A binder for this site on biphenyl-2,3-diol 1,2-dioxygenase has to cover a chemically mixed surface. Short stretches of strand lie among long loops, and greasy side chains sit beside histidines, charged groups and exposed backbone. Burying the greasy parts is useful, but any polar group buried along with them needs a new partner to replace water.

The target sequence is: MGIRKLGYVGLNVTDVDAWTDLLGRTLGIGVTTAKFGAEEVALVELDEFKYRMALHPSTEDTPRELGWIVDTPRELDRLSQRLTDAGFIVKDGSAQEMELRGATQLRWFTDPVGYRVELAVGEAKARTSVGRADGTGPGSTRLGHFVLASPKLAELRELYESVLEFKLTDYRSPGLFFFRCSTAHHNIALASAEATSIHHLEFEHGSIDDVGRSYDRAKANGAPISISLGRHMNDKAISFYVRNPSGFHLEIGYGGIEVGDDWVPHDFGVSDVWGHHHANANPFASSKS

The starting design, a helical minibinder of 63 residues, is: MLSFLDDFQIYSEIRRDEREAAAAGDPEAAARYRARKRRGLERLRAKYGPATEEEVRSFEALD

This is the structural model for those sequences.
Amino acid sequence: MGIRKLGYVGLNVTDVDAWTDLLGRTLGIGVTTAKFGAEEVALVELDEFKYRMALHPSTEDTPRELGWIVDTPRELDRLSQRLTDAGFIVKDGSAQEMELRGATQLRWFTDPVGYRVELAVGEAKARTSVGRADGTGPGSTRLGHFVLASPKLAELRELYESVLEFKLTDYRSPGLFFFRCSTAHHNIALASAEATSIHHLEFEHGSIDDVGRSYDRAKANGAPISISLGRHMNDKAISFYVRNPSGFHLEIGYGGIEVGDDWVPHDFGVSDVWGHHHANANPFASSKS
Amino acid sequence: MLSFLDDFQIYSEIRRDEREAAAAGDPEAAARYRARKRRGLERLRAKYGPATEEEVRSFEALD
């Protein structure tokens, strides 16, 4: 496959400080600041690469970009042609965007739900490791997977499965489908919903003990745990979830199974082996009411 | 406002609670979870009821 992994996520956020605080209270990590034109952007480092999440100050909490890493310029060209043939308008990223991403080539398009999707070649390592606080170095956490809920499930499946060549891993018919672009159980999942939103983004620790320590930290610091510690049936990952200031979940986990070319998609039946009890409140809910 | 993912997770949780209550020898708790499960299934049918028979059967198969 030409796409290798989920590389980065950009968000417009109304409260960068609340986001930074959540990351500290849960994962014990901070952010660095970078220039993006006249704007300052908070960058979240999870591993040795420049960043995995960019927080752009805004008057709205909205997705900004979803970035996939492509192996080579040749594969980027091939996928760009597949997108064009499928009716998408593919554009070159700006020099400013490539600089921030640490990419040597960057193209993007608007997906069926209006979100910006980026295809990038190249990843830059962090020049300084300000976010590498003692005890949790960059290699201990990775960007895992992204889950999108939408009424346009069929159109999103066509994009990811047919155009971008993601493989279906498993599902719960009719409204929940898990896809991979690597040996990970999934890199993206798509769920039916009445409106489009991010359901969750997963940060993956390098060990179950780090998940346990993050869970203890989240509880000790009053982080808004939205789904308790548990184990998913389909990928066997052990995780918990917190609400973030933008209103969706961050999943913090470890131990998702890897799947190979001999994997056969199946309906996995039940959601969880144990745990994963839902909390009733969202402390970051809009003040609209 | 809940996605299919949320509905599936919540239904699965109630189903497991029913089974665990029965296994623990607590028939009153099991009956309460079963009643919640049935109400949940009715809500899912109403929400996804114009959906195909396959979709409805998918949730019923969890039982």
């Amino acid at each position: 496959m030409g796409i290798r992994k989920l590389g980065y996520v950009g968000l417009n956020v109304t409260d960068v400080d609340a986001w930074t605080d959540l990351l500290g209270r849960t994962l014990g990590i901070g952010v660095t600041t970078a220039k993006f034109g006249a704007e300052e952007v908070a960058l979240v480092e999870l591993d040795e690469f420049k960043y995995r999440m960019a927080l752009h100050p805004s008057t709205e909490d909205t997705p900004r970009e979803l970035g996939w890493i492509v192996d080579t310029p040749r594969e980027l060209d091939r996928l760009s042609q597949r997108l064009t043939d499928a009716g998408f308008i593919v554009k070159d990223g700006s020099a400013q965007e490539m600089e921030l991403r640490g990419a040597t080539q960057l193209r993007w398009f608007t997906d069926p739900v209006g979100y910006r999707v980026e295809l990038a070649v190249g990843e830059a390592k962090a020049r300084t490791s300000v976010g590498r606080a003692d005890g949790t170095g960059p290699g201990s956490t990775r960007l895992g997977h992204f889950v999108l809920a939408s009424p346009k499930l069929a159109e999103l499946r066509e994009l990811y499965e047919s155009v971008l060549e993601f493989k279906l891993t498993d599902y719960r018919s009719p409204g929940l489908f898990f896809f991979r672009c690597s040996t990970a159980h999934h890199n993206i999942a798509l769920a039916s919903a009445e409106a489009t939103s991010i359901h969750h983004l997963e940060f993956e620790h390098g060990s179950i003990d780090d998940v346990g320590r993050s869970y203890d930290r989240a509880k000790a610091n009053g982080a808004p745990i939205s789904i308790s510690l548990g184990r998913h049936m389909n990928d066997k990952a052990i995780s918990f979830y917190v609400r973030n200031p933008s209103g969706f979940h961050l999943e913090i986990g470890y131990g998702g199974i890897e799947v190979g070319d001999d994997w056969v998609p199946h309906d996995f039946g039940v959601s969880d082996v144990w745990g994963h009890h839902h909390a009733n409140a969202n402390p970051f809910a809009s003040s609209k009411s | 406002m809940l996605s299919f993912l949320d509905d599936f997770q919540i239904y699965s949780e109630i189903r497991r609670d029913e089974r665990e209550a029965a296994a623990a020898g607590d028939p009153e708790a099991a009956a309460r979870y079963r009643a919640r499960k049935r109400r949940g299934l009715e809500r899912l049918r109403a929400k996804y009821g114009p959906a195909t028979e396959e979709e409805v059967r998918s949730f019923e198969a969890l039982d």

All structures and outcomes here are computed predictions, and real binding may differ. Each candidate makes substitutions in the baseline, the best design so far, and is compared with it.

## Candidate 1: position 4

Changing the binder's phenylalanine 4 to proline is predicted to be harmful. Phe4, in the first helix, rests against the target's Arg172, Pro174, Gly175, Leu176 and Ser192, and forms a backbone hydrogen bond with Ser192. With proline, no reliable binding arrangement emerges. Proline lacks both the broad ring and a backbone NH, and either loss could matter. Phe4 stays.

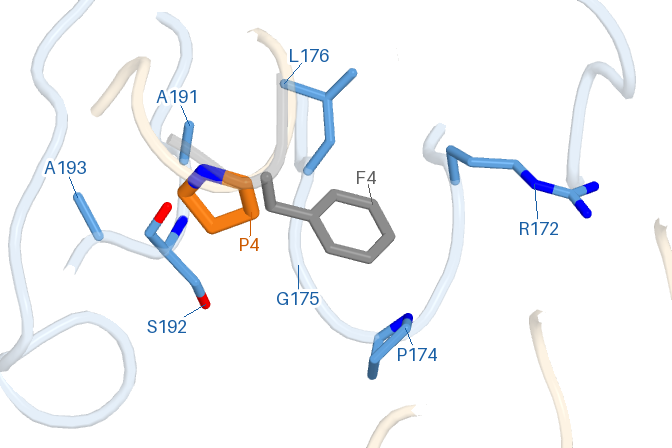
Phenylalanine 4 to proline, overlaid on the earlier pose near Pro174, Leu176 and Ser192, with the old side chain gray, the new one orange and target residues blue. The close-ups each come from a single predicted structure, whose polar contacts are dashed; some don't hold up in repeat predictions, and the text doesn't count them.

## Candidate 2: positions 36 and 55

Arginine 36 to glutamine, together with glutamate 55 to tyrosine, is favored by the calculation. In the second helix, Arg36 has no consistent partner, whereas Gln36 hydrogen bonds to the target's Asn282 and touches Ala285. In the third, Glu55 lies against the target's Pro174, while Tyr55 meets Arg172 through packing and a backbone hydrogen bond. The binder's Met1, Leu2 and Phe59 also gain contacts. Either substitution could be responsible, and both enter the baseline.

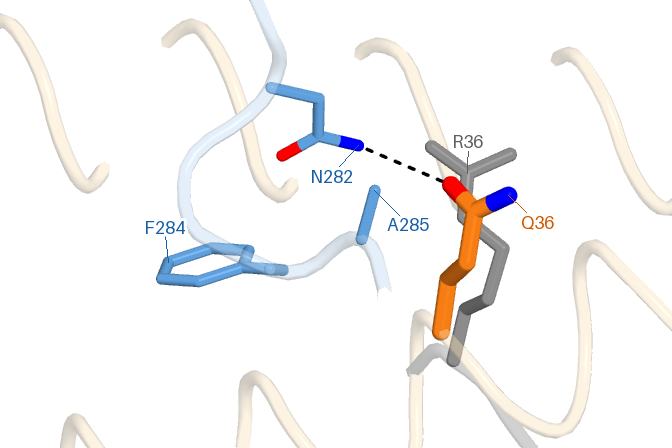
Arginine 36 to glutamine, with the target's Asn282, Phe284 and Ala285.

## Candidate 3: position 55

Tyrosine 55 to aspartate is predicted to be harmless, with no clear gain. Asp55 trades the contacts with the target's Arg172 for a hydrogen bond to Ser173 and packing against Pro174. Since a small acid serves about as well as a large aromatic, the ring seems dispensable. The baseline keeps tyrosine.

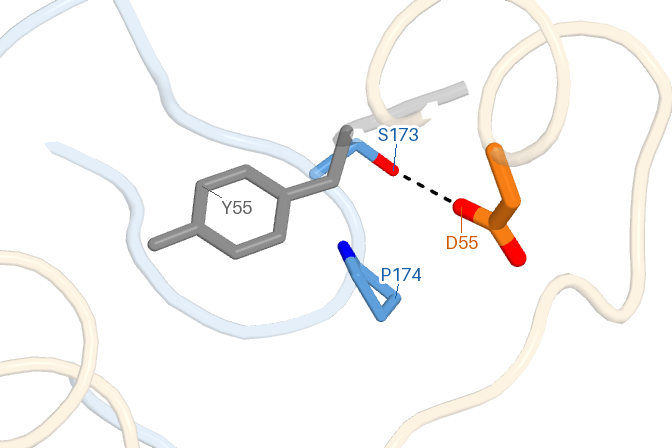
Tyrosine 55 to aspartate beside the target's Ser173 and Pro174, with the old binder overlaid on the new pose.

## Candidate 4: positions 2 and 5

For leucine 2 to valine and leucine 5 to valine, the predicted effect is negative. Position 2, in the binder's opening loop, loses its contact with the target's Pro283. Position 5 still reaches the target's His199 but no longer Leu176. Valine is shorter and less comfortable in a helix, so lost reach or a weaker first helix may explain the result. Both leucines stay.

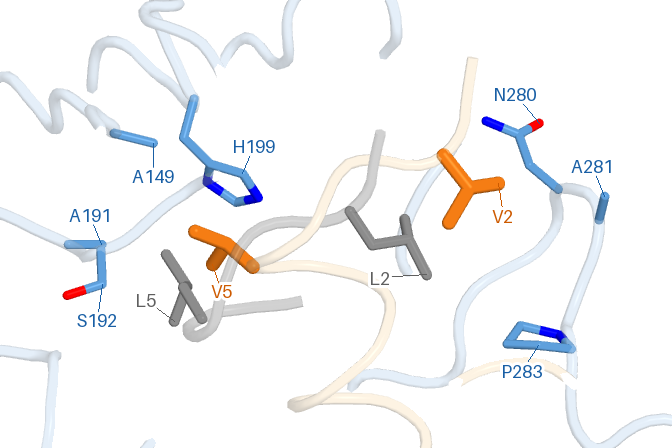
Leucines 2 and 5 to valine, with target residues including Ser192, His199 and Pro283.

## Candidate 5: positions 7 and 44

Aspartate 7 to glutamate with leucine 44 to phenylalanine is disfavored by the calculation. Either acid at position 7 only grazes the target's Phe284. Leu44, in the second helix, brushes the same ring, while Phe44 finds no lasting contact. Such small differences do not explain the decline, and the pair is dropped.

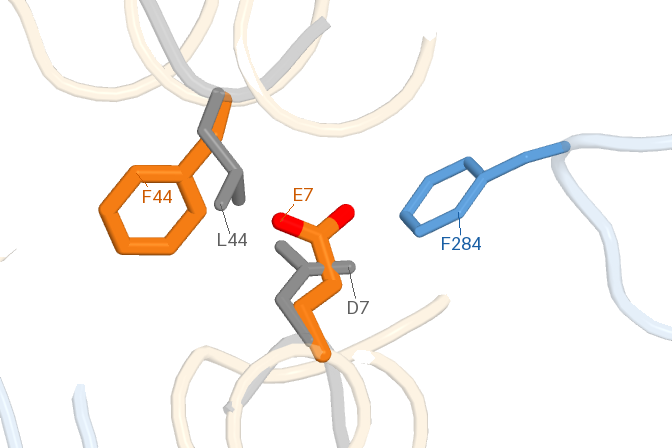
Aspartate 7 to glutamate and leucine 44 to phenylalanine, near the target's Phe284.

## Candidate 6: positions 12 and 17

Serine 12 to asparagine plus aspartate 17 to leucine is predicted to be very damaging. In the baseline, Ser12 sits against the target's Ser271 and hydrogen bonds to its backbone, while Asp17 hardly reaches His277. The candidate cannot be placed with confidence. Asparagine may be too large for the close approach that serine makes, though Leu17 could also contribute. Neither is kept.

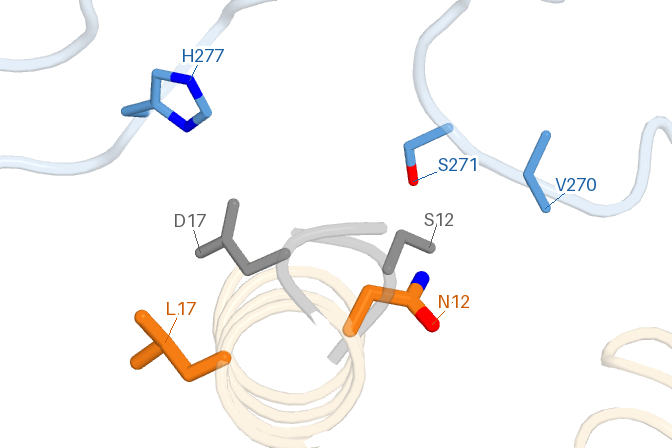
Serine 12 to asparagine and aspartate 17 to leucine, with the target's Val270, Ser271 and His277.

## Candidate 7: positions 15 and 43

Arginine 15 to serine and arginine 43 to tyrosine are predicted to be tolerated together, leaving the design about level. Position 15 gives up a glancing contact with the target's Val270. Position 43, in the second helix, moves from the target's Phe284 to the neighboring Pro283. Neither positive charge appears essential in this combination, and the baseline is unchanged.

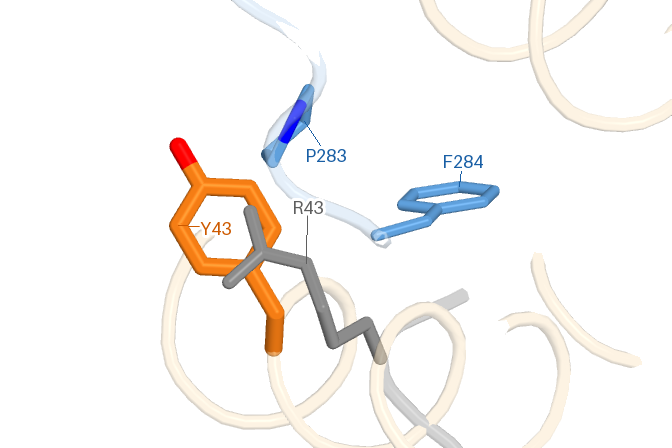
Arginine 43 to tyrosine, beside the target's Pro283 and Phe284.

## Candidate 8: positions 2 and 4

The predicted effect of leucine 2 to glutamate with phenylalanine 4 to histidine is strongly negative. Leu2 normally touches the target's Pro283, and Phe4 covers the patch around Pro174 and Leu176. With both replaced, the binder has no dependable placement. Each substitution puts a polar group where a hydrocarbon met the target, which plausibly costs hydrophobic packing. The pair is discarded.

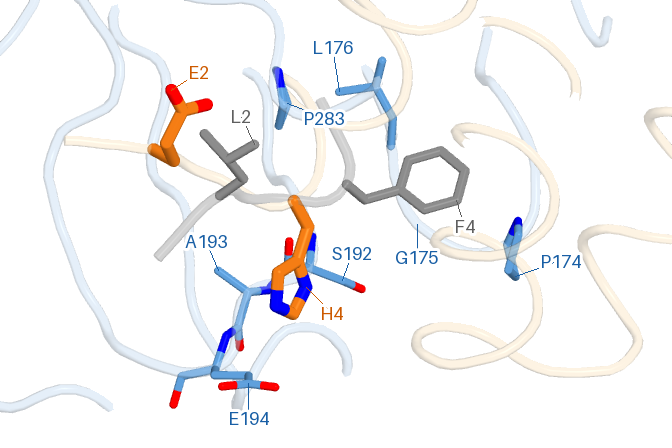
Leucine 2 to glutamate and phenylalanine 4 to histidine, overlaid on the earlier pose near the target's Pro174, Leu176 and Pro283.

## Candidate 9: position 6

Aspartate 6 to phenylalanine is heavily disfavored by the calculation. Asp6, in the first helix, hydrogen bonds to the target's His199, and with Phe6 the predicted complex becomes unreliable. A phenyl ring cannot make that bond and needs much more room. Because this substitution stands alone, it is direct evidence that position 6 is sensitive. Aspartate stays.

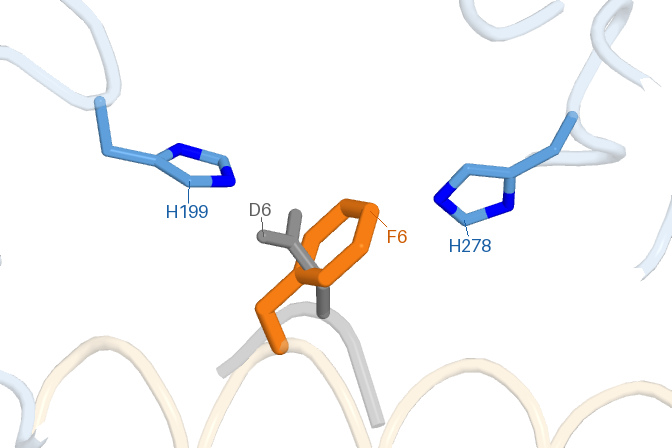
Aspartate 6 to phenylalanine, overlaid on the earlier pose beside the target's His199 and His278.

## Candidate 10: position 51

Alanine 51 to serine is predicted to be very harmful. Ala51, in the third helix, packs against the target's Pro174, but Ser51 merely skims Glu194, and the whole binder shifts. Its Met1 and Leu2 lose their contacts and Phe4 leaves the target's Arg172, although Asp6 gains hydrogen bonds to the target's His249 and His278. A hydroxyl may suit the nonpolar proline ring less well than a methyl does. Alanine is retained.

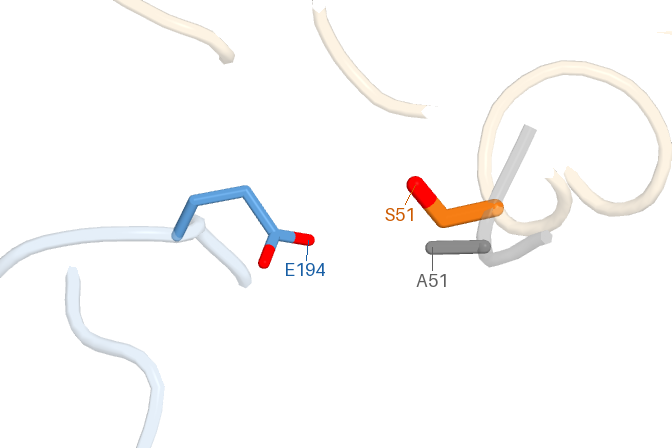
Alanine 51 to serine near the target's Glu194, with the old binder overlaid on the new pose.

## Candidate 11: positions 4 and 16

Phenylalanine 4 to leucine, combined with arginine 16 to glutamine, has a large negative predicted effect. Arg16 ordinarily lies against the target's Trp274 and hydrogen bonds to the backbone of Gly275, well along the helix from Phe4. This candidate yields no trustworthy arrangement. Leucine is greasy but lacks a flat ring, and glutamine lacks arginine's reach and charge, so either could be the cause. Both are set aside.

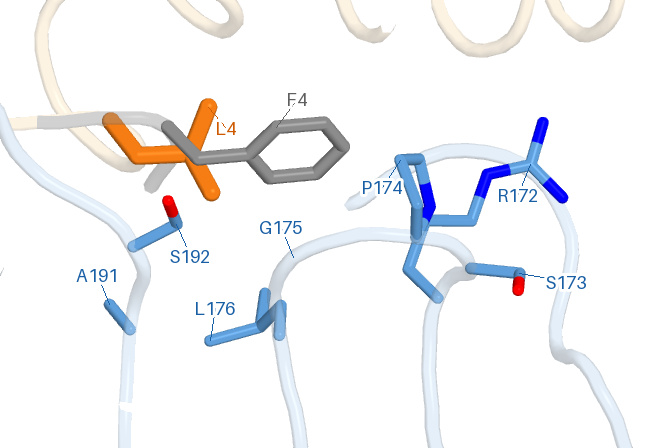
Phenylalanine 4 to leucine, with target residues including Arg172, Pro174, Leu176 and Ser192.

## Candidate 12: positions 5 and 8

Leucine 5 to methionine with phenylalanine 8 to isoleucine is predicted to be severely damaging. Leu5 and Phe8 sit a helical turn apart and share the target's Leu176, with Phe8 also reaching Arg172 and the loop from Phe268 to Ser271. After the substitutions, the binder's position is uncertain. Both new side chains are hydrophobic, which suggests that shape matters here as well as greasiness. The baseline stands.

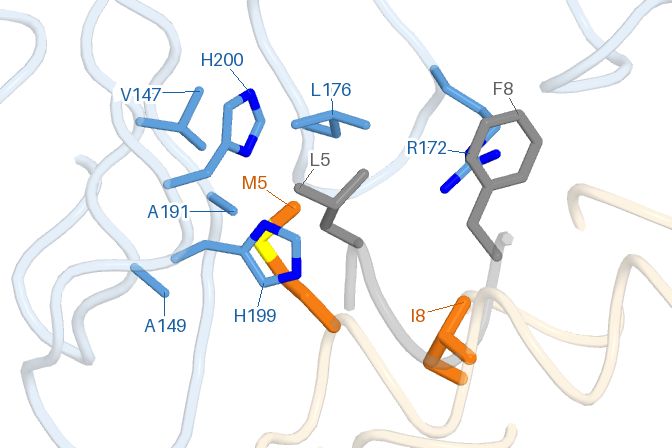
Leucine 5 to methionine and phenylalanine 8 to isoleucine, with target residues including Arg172, Leu176 and His199.

## Candidate 13: positions 5 and 6

The calculation strongly disfavors leucine 5 to tyrosine paired with aspartate 6 to asparagine. Both original residues meet the target's His199, one by packing and one by hydrogen bonding, and no convincing complex forms without them. Tyrosine may crowd the space that leucine fills, while asparagine keeps aspartate's size but removes its charge. Their effects cannot be separated, and neither is adopted.

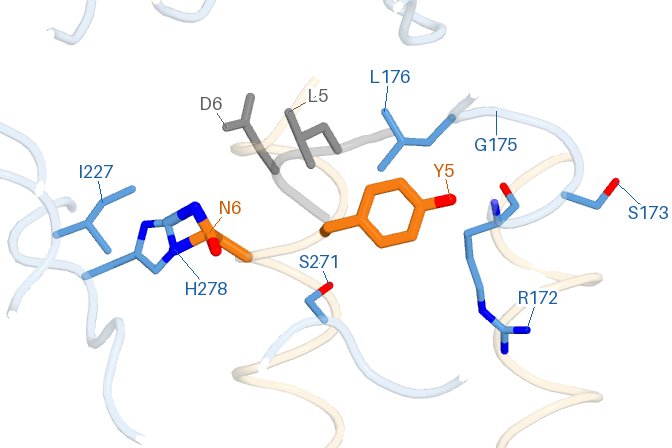
Leucine 5 to tyrosine and aspartate 6 to asparagine, with target residues including Leu176, Ile227 and His278.

## Candidate 14: positions 15 and 47

Arginine 15 to histidine together with lysine 47 to glutamate is predicted to be advantageous. His15 grazes the target's Val270 just as arginine does, and position 47, in the second helix, has no steady partner either way. Elsewhere, the binder's Gln9, Ile10 and Leu41 gain packing against the target's His278, Asn282 and Phe284, respectively, while Gln36, Tyr55 and Phe59 lose some contacts. The substituted residues' own contacts do not explain the gain. Both join the baseline.

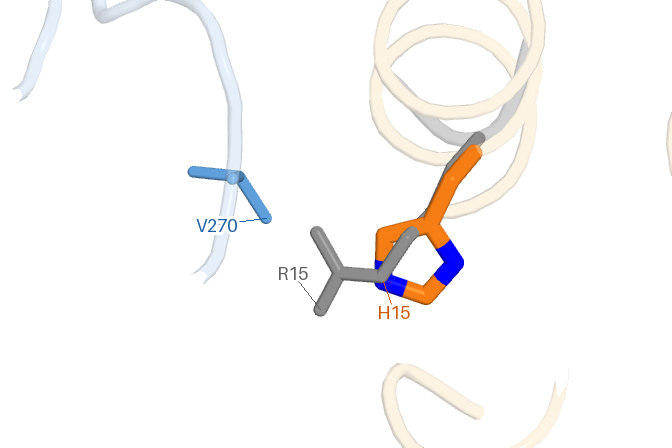
Arginine 15 to histidine, near the target's Val270.

## Candidate 15: position 7

Aspartate 7 to leucine is predicted to be helpful. Asp7 only brushes the target's Pro283 and Phe284, whereas Leu7 packs against Pro283. A hydrocarbon probably suits this nonpolar stretch of loop better than a carboxylate, consistent with glutamate's marginal contact earlier. Leucine also favors helix formation. The gain comes despite lost contacts at the binder's Glu13, Gln36 and Tyr48, and Leu7 is carried forward.

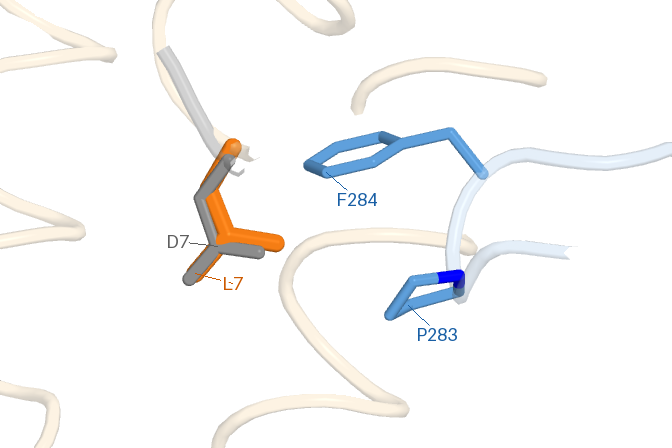
Aspartate 7 to leucine, beside the target's Pro283 and Phe284.

## Candidate 16: position 9

For glutamine 9 to methionine, the predicted effect is neutral. Gln9 touches the target's Ser271 and His278 and hydrogen bonds to the latter. Met9 gives up that bond and Ser271, but packs against Ile227, His276 and His278. The new packing may roughly repay the lost polar interaction. Glutamine remains in the baseline.

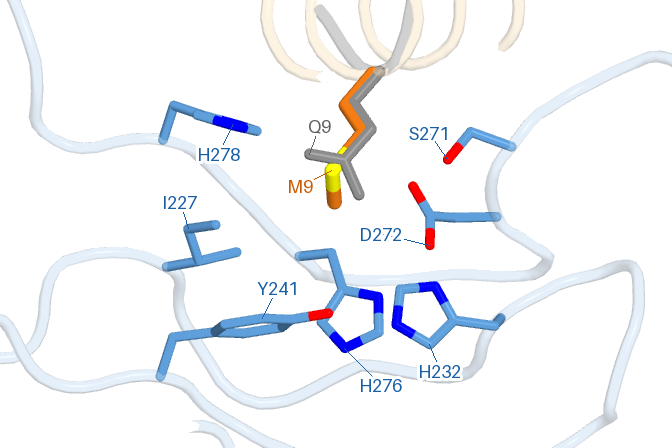
Glutamine 9 to methionine, with target residues including Ile227, Ser271, His276 and His278.

## Candidate 17: positions 4 and 43

Phenylalanine 4 to histidine with arginine 43 to lysine is predicted to be highly damaging. His4 keeps the backbone bond to the target's Ser192 and adds a hydrogen bond to the backbone of Gly175, but loses Arg172 and Leu176. Lys43 retains arginine's bond to the backbone of the target's Ala285 and lets go of Pro283. Since position 43 tolerated tyrosine in another pairing, the smaller, more polar ring at position 4 is the likelier cause. Neither substitution is kept.

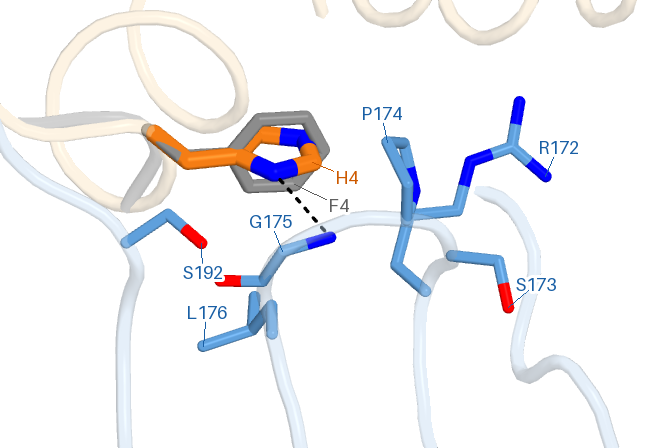
Phenylalanine 4 to histidine, with target residues including Arg172, Gly175, Leu176 and Ser192.

## The resulting design

The best design overall is candidate 15: MLSFLDLFQIYSEIHRDEREAAAAGDPEAAARYRAQKRRGLERLRAEYGPATEEYVRSFEALD

It carries Leu7, His15, Gln36, Glu47 and Tyr55. The calculation favors it far above the starting design and gives it a confident interface.

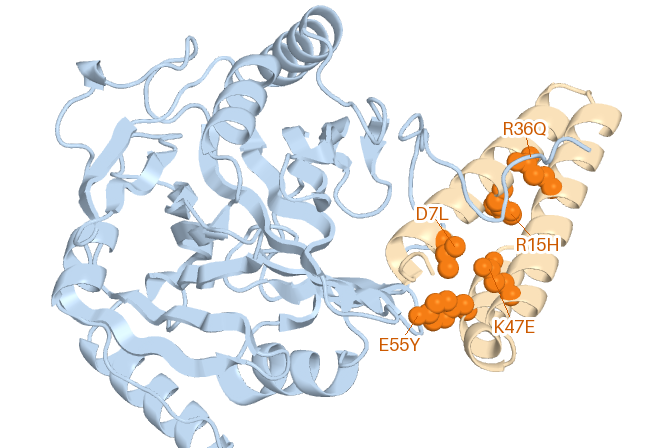
The final complex, with the target pale blue, the binder pale orange and the side chains that differ from the start as orange spheres.

## What this target wants

The predictions favor a first helix that presents Phe4, Leu5 and Phe8 to the surface around the target's Leu176. Every candidate that alters this cluster fares worse, although most also carry a second substitution. Polar partners complete the helix: Asp6 for the target's His199, a small Ser12 for the backbone of Ser271, Glu13 for His277, and a long Arg16 for Trp274 and the nearby backbone.

The target's Pro283 and Phe284 appear to prefer nonpolar company, supplied by the binder's Leu7, Ile10, Tyr11, Ile14, Leu41 and Leu44, while Gln36 and Arg43 hydrogen bond to that loop's backbone. Positions 9 and 55 accept quite different side chains, and positions 15 and 43 also seem flexible.

The calculations argue against proline at position 4, a bulky hydrophobe at position 6 and serine in place of alanine at position 51. Less directly, they discourage smaller or more polar replacements for the phenylalanines, and an extra hydrogen bond bought at the cost of their packing.